A binder at this site must cover a helical surface where nonpolar side chains sit among charged ones, burying the former without stranding the latter away from water or a polar partner. The target is Cmr5, a CRISPR type III-B/RAMP module-associated protein from Chloroflexota, and the binder is a nanobody.

Target: MSTRQTQEQERAAQAWKDVRDDVKGKKEFASEYKALAASAPADIQTNGLGQTLAFWLSKGKGEHKTLYRHLSTWVVQKMGQGDDLLRWITQTDSTRYRQATVESLAFLGWLKRFAQAEL

Starting nanobody: QVQLQESGGGLVQAGSSLRLACAATGSISSFVLVGWYRQAPGKQRGMVAIIILNGNTFYADSVKGRFTISRDNAKNTVYLQMNSLKPEDTATYYCHAVEVSSTRRNFELYKYWGQGTQVTVSS

Here is the predicted structure of the unmutated complex.
């Protein structure tokens, strides 16, 4: 079972891989991803996880799609549930919804940090 | 393939109500979200209302309290009830749906749009 430090190390490792492999070097796309990642934690805190995810999917632009994918694949894997974050949180209870929100914010913190450093 | 067909638009006087319907081929429950967008002449297409799988709804500020989005899974249809219509609501209204198929290494995002239905609100 992972310690708290090991969990942050896992988040950071995956977030770095996501930014490096899918975003870095893609000029204007990278800048757009960086901006979205910078605002994402506040959007979730203000509007909630579900509303934020829904808005990203409804826009459907490349950076929204990519950030959604990074967050969704990490959180559903970490929580051990489903294949898609928005679908899963719309079908789960309030306790798991809150846990998904906490995990989302923790992972986004690393995506934002690496986007700021490397993009 | 998925098709979305809007109906219920028309010309009405300010203060009137209209109900738009969006009928989908395939199961509406396969979409992670369904919603309505609108585009007035000279403006960008903007979100009006979205409904997600658990029934939660989200609205543009300009329509809150006046518009209600709902869905009927048995009829495979999403509705937009528009009350207290204003001339500013004049636009082409588009049904929009999003489907996600995702795993860690395979991610597909499918967006669908209807043809649009015109709503015109006169003074």
């Amino acid at each position: 079972m992972s310690t708290r430090q090991t969990q942050e190390q896992e988040r950071a490792a995956q977030a770095w891989k996501d930014v490096r492999d899918d975003v870095k070097g893609k000029k204007e796309f990278a800048s757009e991803y960086k901006a979205l990642a910078a605002s994402a934690p506040a959007d979730i805190q203000t509007n909630g996880l579900g509303q934020t995810l829904a808005f990203w999917l409804s826009k459907g632009k490349g950076e929204h799609k990519t950030l959604y994918r990074h967050l969704s694949t990490w959180v559903v894997q970490k929580m051990g549930q489903g294949d898609d974050l928005l679908r899963w949180i719309t079908q789960t209870d309030s306790t798991r919804y809150r846990q998904a929100t906490v995990e989302s914010l923790a992972f986004l913190g690393w995506l934002k940090r690496f986007a700021q450093a490397e993009l | 393939q998925v098709q979305l067909q809007e109906s219920g638009g028309g010309l009405v006087q300010a203060g009137s109500s209209l109900r738009l319907a969006c009928a989908a081929t395939g199961s509406i429950s396969s979409f992670v979200l369904v919603g309505w967008y609108r585009q007035a002449p000279g403006k960008q297409r903007g979100m009006v209302a979205i409904i997600i799988l658990n029934g939660n709804t989200f609205y543009a500020d300009s329509v809150k309290g006046r518009f209600t989005i709902s869905r009927d899974n048995a009829k495979n249809t999403v509705y937009l009830q528009m009350n207290s219509l204003k001339p500013e609501d004049t636009a082409t209204y588009y049904c929009h749906a999003v489907e996600v198929s995702s795993t860690r290494r395979n991610f597909e995002l499918y967006k669908y749009w209807g043809q649009g239905t015109q709503v015109t609100v006169s003074s």

Every structure here is predicted, and each effect comes from scoring a modelled interface, not from measurement. Numbering is sequential along each chain, without an antibody scheme. All substitutions are in the nanobody, and each trial is compared with the parent sequence, the best design so far.

## Trial 1: position 52

What does isoleucine 52 to leucine do in CDR2?

Prediction: It scores above the parent sequence and is kept. Isoleucine contacts target Thr90, while leucine also reaches Leu86. Moving the side-chain branch outward probably suits this patch, although some neighboring contacts are lost.

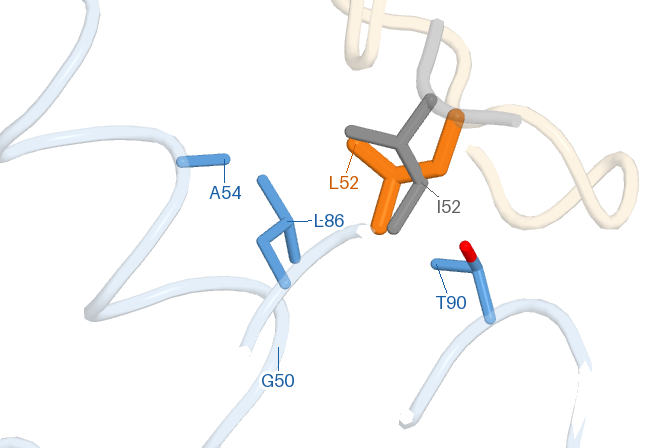
Isoleucine 52 to leucine near target Leu86 and Thr90, with the old side chain gray, the new orange and target residues blue. These views use one predicted model apiece and draw its polar contacts as dashes; a bond that most other predictions lack is treated as absent in the text.

## Trial 2: position 30

How does serine 30 to arginine fare in CDR1?

Prediction: It is computed to be favorable and carries forward. Both residues hydrogen-bond to target Arg87 through their backbone. No new contact appears, so the contacts leave the gain unexplained.

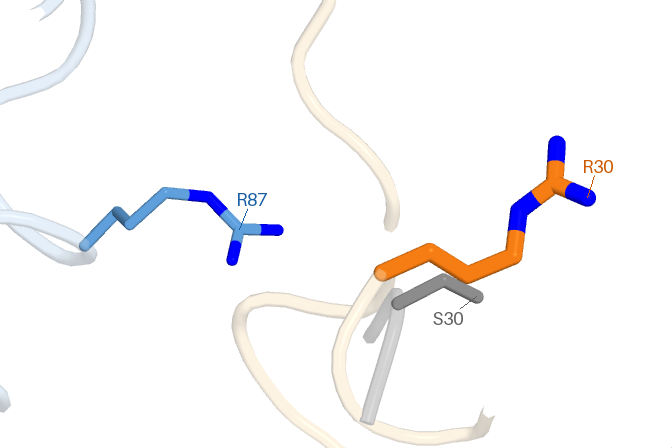
Serine 30 to arginine beside target Arg87.

## Trial 3: positions 31 and 33

What follows from phenylalanine 31 to tyrosine with leucine 33 to methionine, both in CDR1?

Prediction: The pair scores below the parent sequence and is dropped. Either ring at 31 only grazes target Arg87. Methionine keeps leucine's contact with target Ala54 and adds Ser58, so extra contact need not mean a better fit. Neither substitution can be blamed individually.

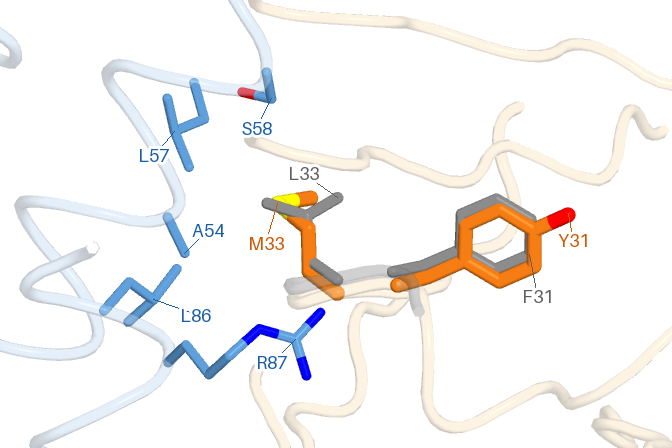
Phenylalanine 31 to tyrosine and leucine 33 to methionine near target Ala54, Ser58 and Arg87.

## Trial 4: position 100

What is the effect of valine 100 to tyrosine in CDR3?

Prediction: It is predicted to destabilize the complex greatly and is discarded. Tyrosine retains valine's contacts with target Leu57 and Asp84 and adds hydrogen bonds to Tyr68, Asp84 and, through its backbone, Arg87. However, nanobody Ser29, Arg30 and Leu53 all lose their hold on that arginine. The large ring may win its contacts by displacing more valuable ones.

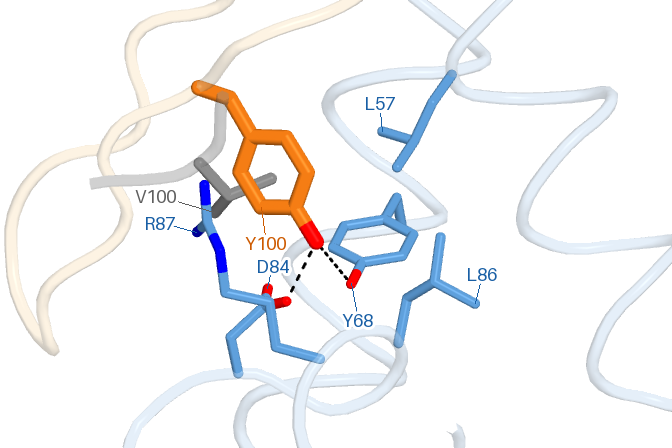
Valine 100 to tyrosine among target Leu57, Tyr68, Asp84 and Arg87.

## Trial 5: positions 31 and 100

How do phenylalanine 31 to aspartate and valine 100 to asparagine fare together?

Prediction: They are far inferior by the score and are not kept. The variant has no reliable placement, so its contacts are unknown. Polar asparagine may be a poor replacement for valine against target Leu57, but the new charge at 31 could also matter.

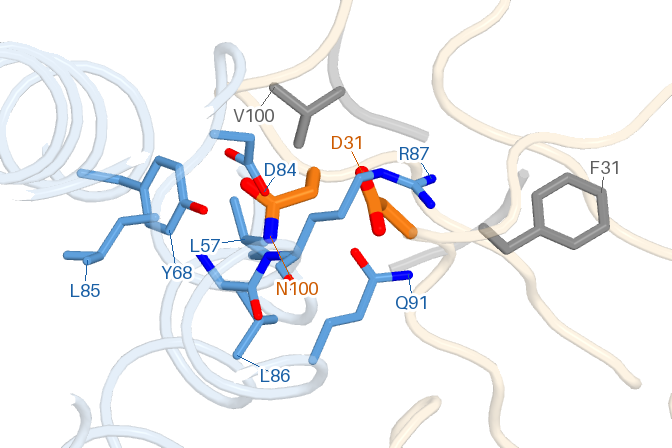
Phenylalanine 31 to aspartate and valine 100 to asparagine, overlaid on the parent pose near target Leu57, Asp84 and Arg87.

## Trial 6: positions 96 and 102

What do histidine 96 to serine and serine 102 to lysine do in CDR3?

Prediction: The score is essentially unchanged, and the parent sequence stays. Position 96 loses its faint contact with target Ser58. Lysine only brushes target Thr73 and Asp83, whereas serine rests against that aspartate. Contacts gained and lost elsewhere may balance out.

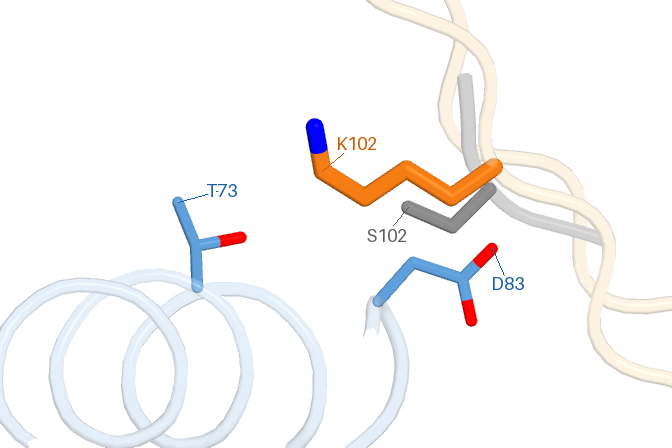
Serine 102 to lysine near target Thr73 and Asp83.

## Trial 7: position 32

What happens with valine 32 to lysine in CDR1?

Prediction: It is computed to be highly unfavorable and is dropped. Valine lies against target Leu86 and Arg87, while the lysine variant finds no dependable pose. A long, positive side chain probably fits badly beside a nonpolar leucine and a like-charged arginine.

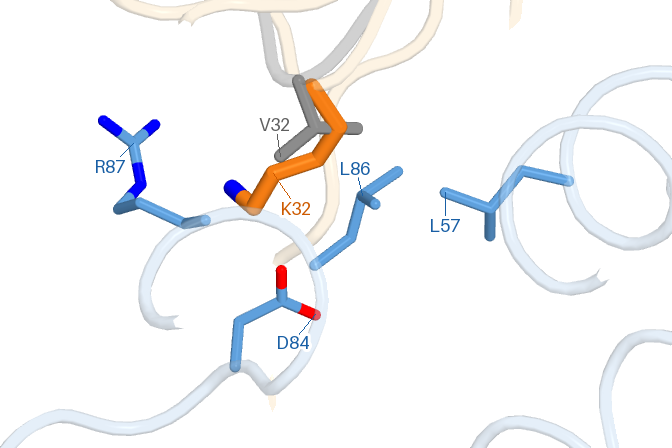
Valine 32 to lysine near target Leu86 and Arg87.

## Trial 8: positions 102 and 109

What results from serine 102 to alanine and leucine 109 to isoleucine in CDR3?

Prediction: The pair is predicted to stabilize the complex, and both are kept. Position 102 still meets target Asp83, and 109 still meets target Leu57 and Lys65. Nanobody Val100 gains target Tyr68, while nanobody Phe107 trades target Lys65 for Ser72. Together these small changes may seat the loop better.

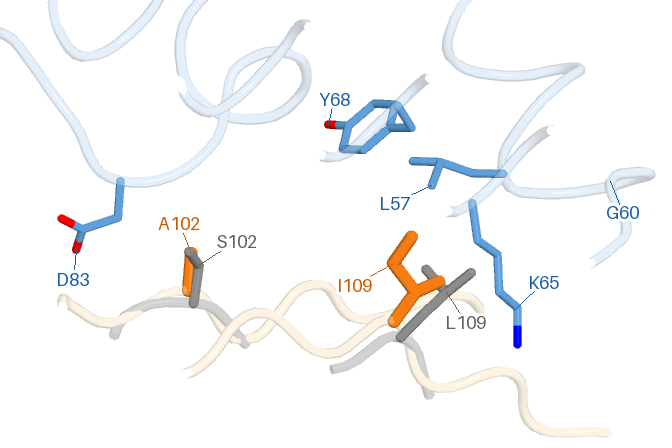
Serine 102 to alanine and leucine 109 to isoleucine near target Leu57, Lys65 and Asp83.

## Trial 9: positions 33, 53, 105 and 111

How do leucine 33 to alanine, leucine 53 to proline, arginine 105 to serine and lysine 111 to histidine fare across the three CDRs?

Prediction: The variant scores far below the parent sequence and is discarded. Alanine scarcely reaches target Ala54, and position 53 moves from target Arg87 to Thr90. Position 105 has no lasting contact either way. Histidine preserves a hydrogen bond to the target Leu57 backbone and adds contact with Gly60. Lost leucine packing is a plausible cause, though it is not isolated.

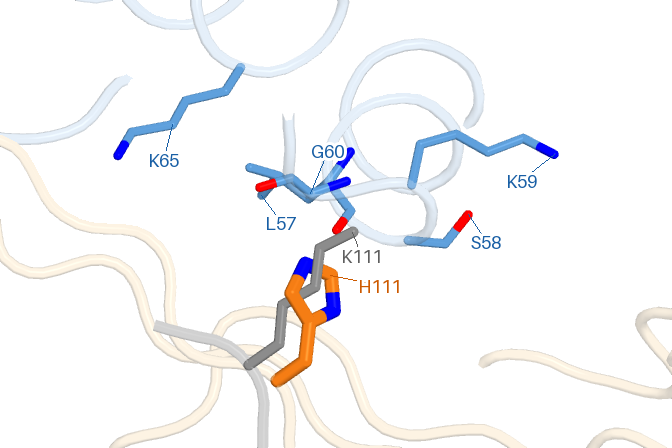
Lysine 111 to histidine near target Leu57 and Gly60.

## Trial 10: positions 34, 58, 99 and 106

What comes of valine 34 to threonine in CDR1, phenylalanine 58 to tyrosine in CDR2, and glutamate 99 to lysine plus asparagine 106 to tyrosine in CDR3?

Prediction: Superior by the score, this variant becomes the parent sequence. Of these positions only 58 steadily touches the target, with either ring against its Gln51 and Phe55. Elsewhere, nanobody Met47 reaches target Lys59, nanobody Leu52 reaches target Ala54, and nanobody His96 hydrogen-bonds to target Ser58. The benefit may be indirect and cannot be assigned to one substitution.

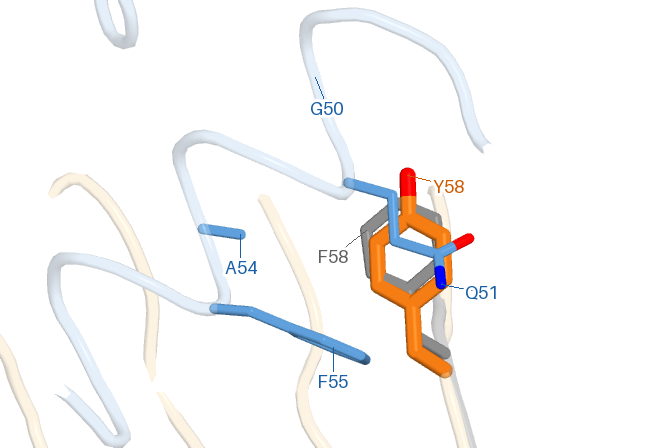
Phenylalanine 58 to tyrosine beside target Gln51 and Phe55.

## Trial 11: positions 53, 58, 107 and 109

What do leucine 53 to phenylalanine, tyrosine 58 to phenylalanine, phenylalanine 107 to histidine and isoleucine 109 to tyrosine do in CDR2 and CDR3?

Prediction: They are computed to be strongly unfavorable and are dropped. Position 53 leaves target Arg87 for Gln91, and 58 leaves target Phe55 for Gly50. Histidine hydrogen-bonds to target Ser72 and the Asp83 backbone but gives up Tyr68, which the new tyrosine now touches. Nanobody Ser29 loses its bond to target Arg87. The new polar contacts apparently cannot offset the disruption.

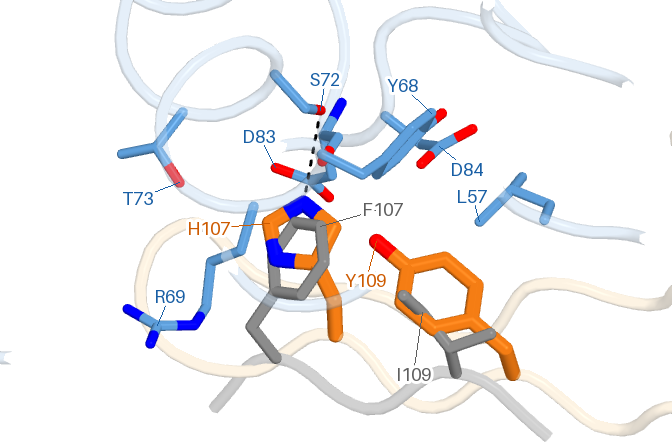
Phenylalanine 107 to histidine and isoleucine 109 to tyrosine near target Tyr68, Arg69, Ser72 and Asp83.

## Trial 12: positions 29, 32, 53 and 96

How does the design respond to serine 29 to tyrosine, valine 32 to isoleucine, leucine 53 to tyrosine and histidine 96 to tyrosine?

Prediction: It scores far below the parent sequence, which stays. Position 29 in CDR1 loses its backbone hydrogen bond to target Arg87, and 96 touches target Ser58 without its former hydrogen bond. Positions 32 and 53 keep their partners. Every replacement is larger, so crowding may compound the loss of bonds.

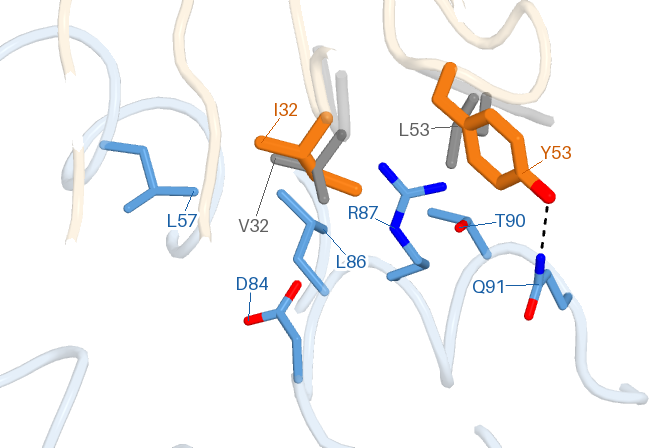
Valine 32 to isoleucine and leucine 53 to tyrosine near target Leu86 and Arg87.

## Trial 13: positions 33 and 50

What follows from leucine 33 to valine in CDR1 with isoleucine 50 to asparagine in CDR2?

Prediction: The pair is predicted to destabilize the complex severely and is discarded. The original residues cover target Ala54, Ser58 and Phe55. The variant adopts another pose, with valine on target Ala13 and Trp16 and asparagine just reaching target Asp21. Reduced nonpolar coverage may cost the nanobody its original site.

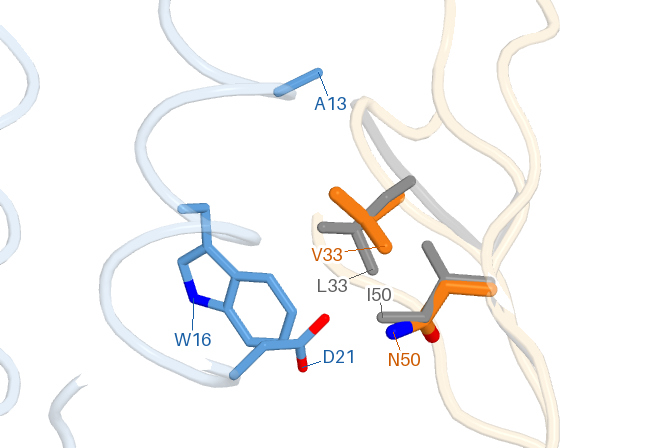
Leucine 33 to valine and isoleucine 50 to asparagine near target Ala13, Trp16 and Asp21, with the parent overlaid on the new pose.

## Trial 14: positions 31, 52, 58 and 96

What is the combined effect of phenylalanine 31 to tyrosine, leucine 52 to arginine, tyrosine 58 to methionine and histidine 96 to phenylalanine?

Prediction: The set is far inferior by the score and is not kept. No trustworthy pose emerges. Possible causes include a charge where leucine meets target Ala54 and Thr90, the missing ring against target Phe55, and phenylalanine's inability to replace histidine's hydrogen bond to target Ser58.

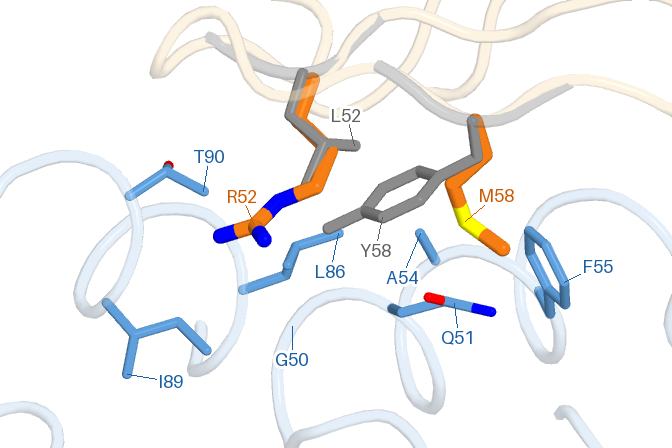
Leucine 52 to arginine and tyrosine 58 to methionine, overlaid on the parent pose near target Ala54, Phe55 and Thr90.

## Trial 15: position 58

What does tyrosine 58 to serine do alone?

Prediction: It is computed to be unfavorable, so tyrosine stays. Serine still touches target Gln51 but loses Phe55, as do nanobody Met47 and Ile50. An aromatic ring here probably supports a shared nonpolar cluster.

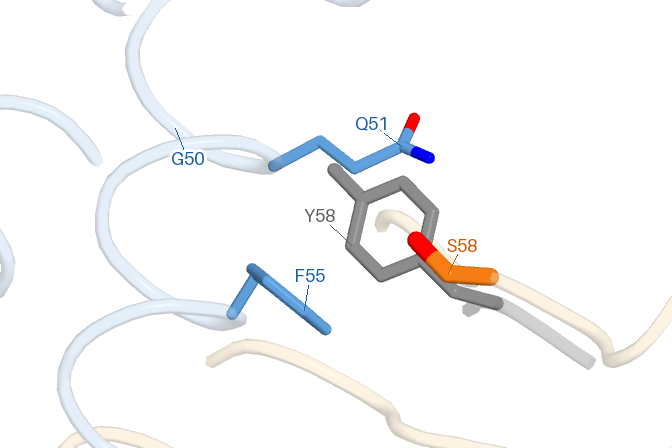
Tyrosine 58 to serine near target Gly50, Gln51 and Phe55.

## The resulting design

The best design comes from trial 10, includes the substitutions from trials 1, 2 and 8, and scores far above the start.

Final nanobody: QVQLQESGGGLVQAGSSLRLACAATGSISRFVLTGWYRQAPGKQRGMVAIILLNGNTYYADSVKGRFTISRDNAKNTVYLQMNSLKPEDTATYYCHAVKVSATRRYFEIYKYWGQGTQVTVSS

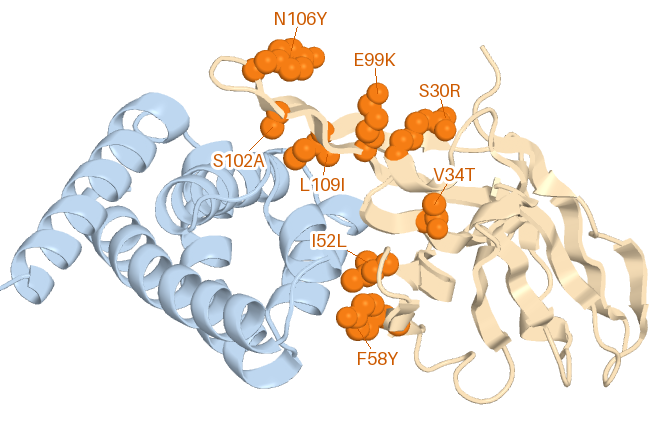
The final complex, with the target pale blue, the nanobody pale orange and side chains that differ from the start as orange spheres.

The predictions favor a largely nonpolar center on the nanobody: Val32, Leu33, Met47, Ile50, Leu52, Val98, Val100 and Ile109 cover target Ala54, Phe55, Leu57, Leu86 and Thr90. An aromatic ring at 58 suits target Phe55, and nanobody Phe107 lies across target Tyr68, Arg69 and Ser72. Around this center, the backbone at 29 and 30 hydrogen-bonds to target Arg87, with nanobody Leu53 alongside, while nanobody Tyr37, His96 and Lys111 bond to target Ser58.

Single substitutions favor leucine at 52 and arginine at 30, and argue against lysine at 32, tyrosine at 100 and serine at 58. Combined substitutions suggest, less certainly, keeping the leucines at 33 and 53 and avoiding polar or charged side chains at 50, 52 and 100. Overall, the predictions favor modest shape adjustments in the center that preserve the contacts around target Phe55 and Arg87.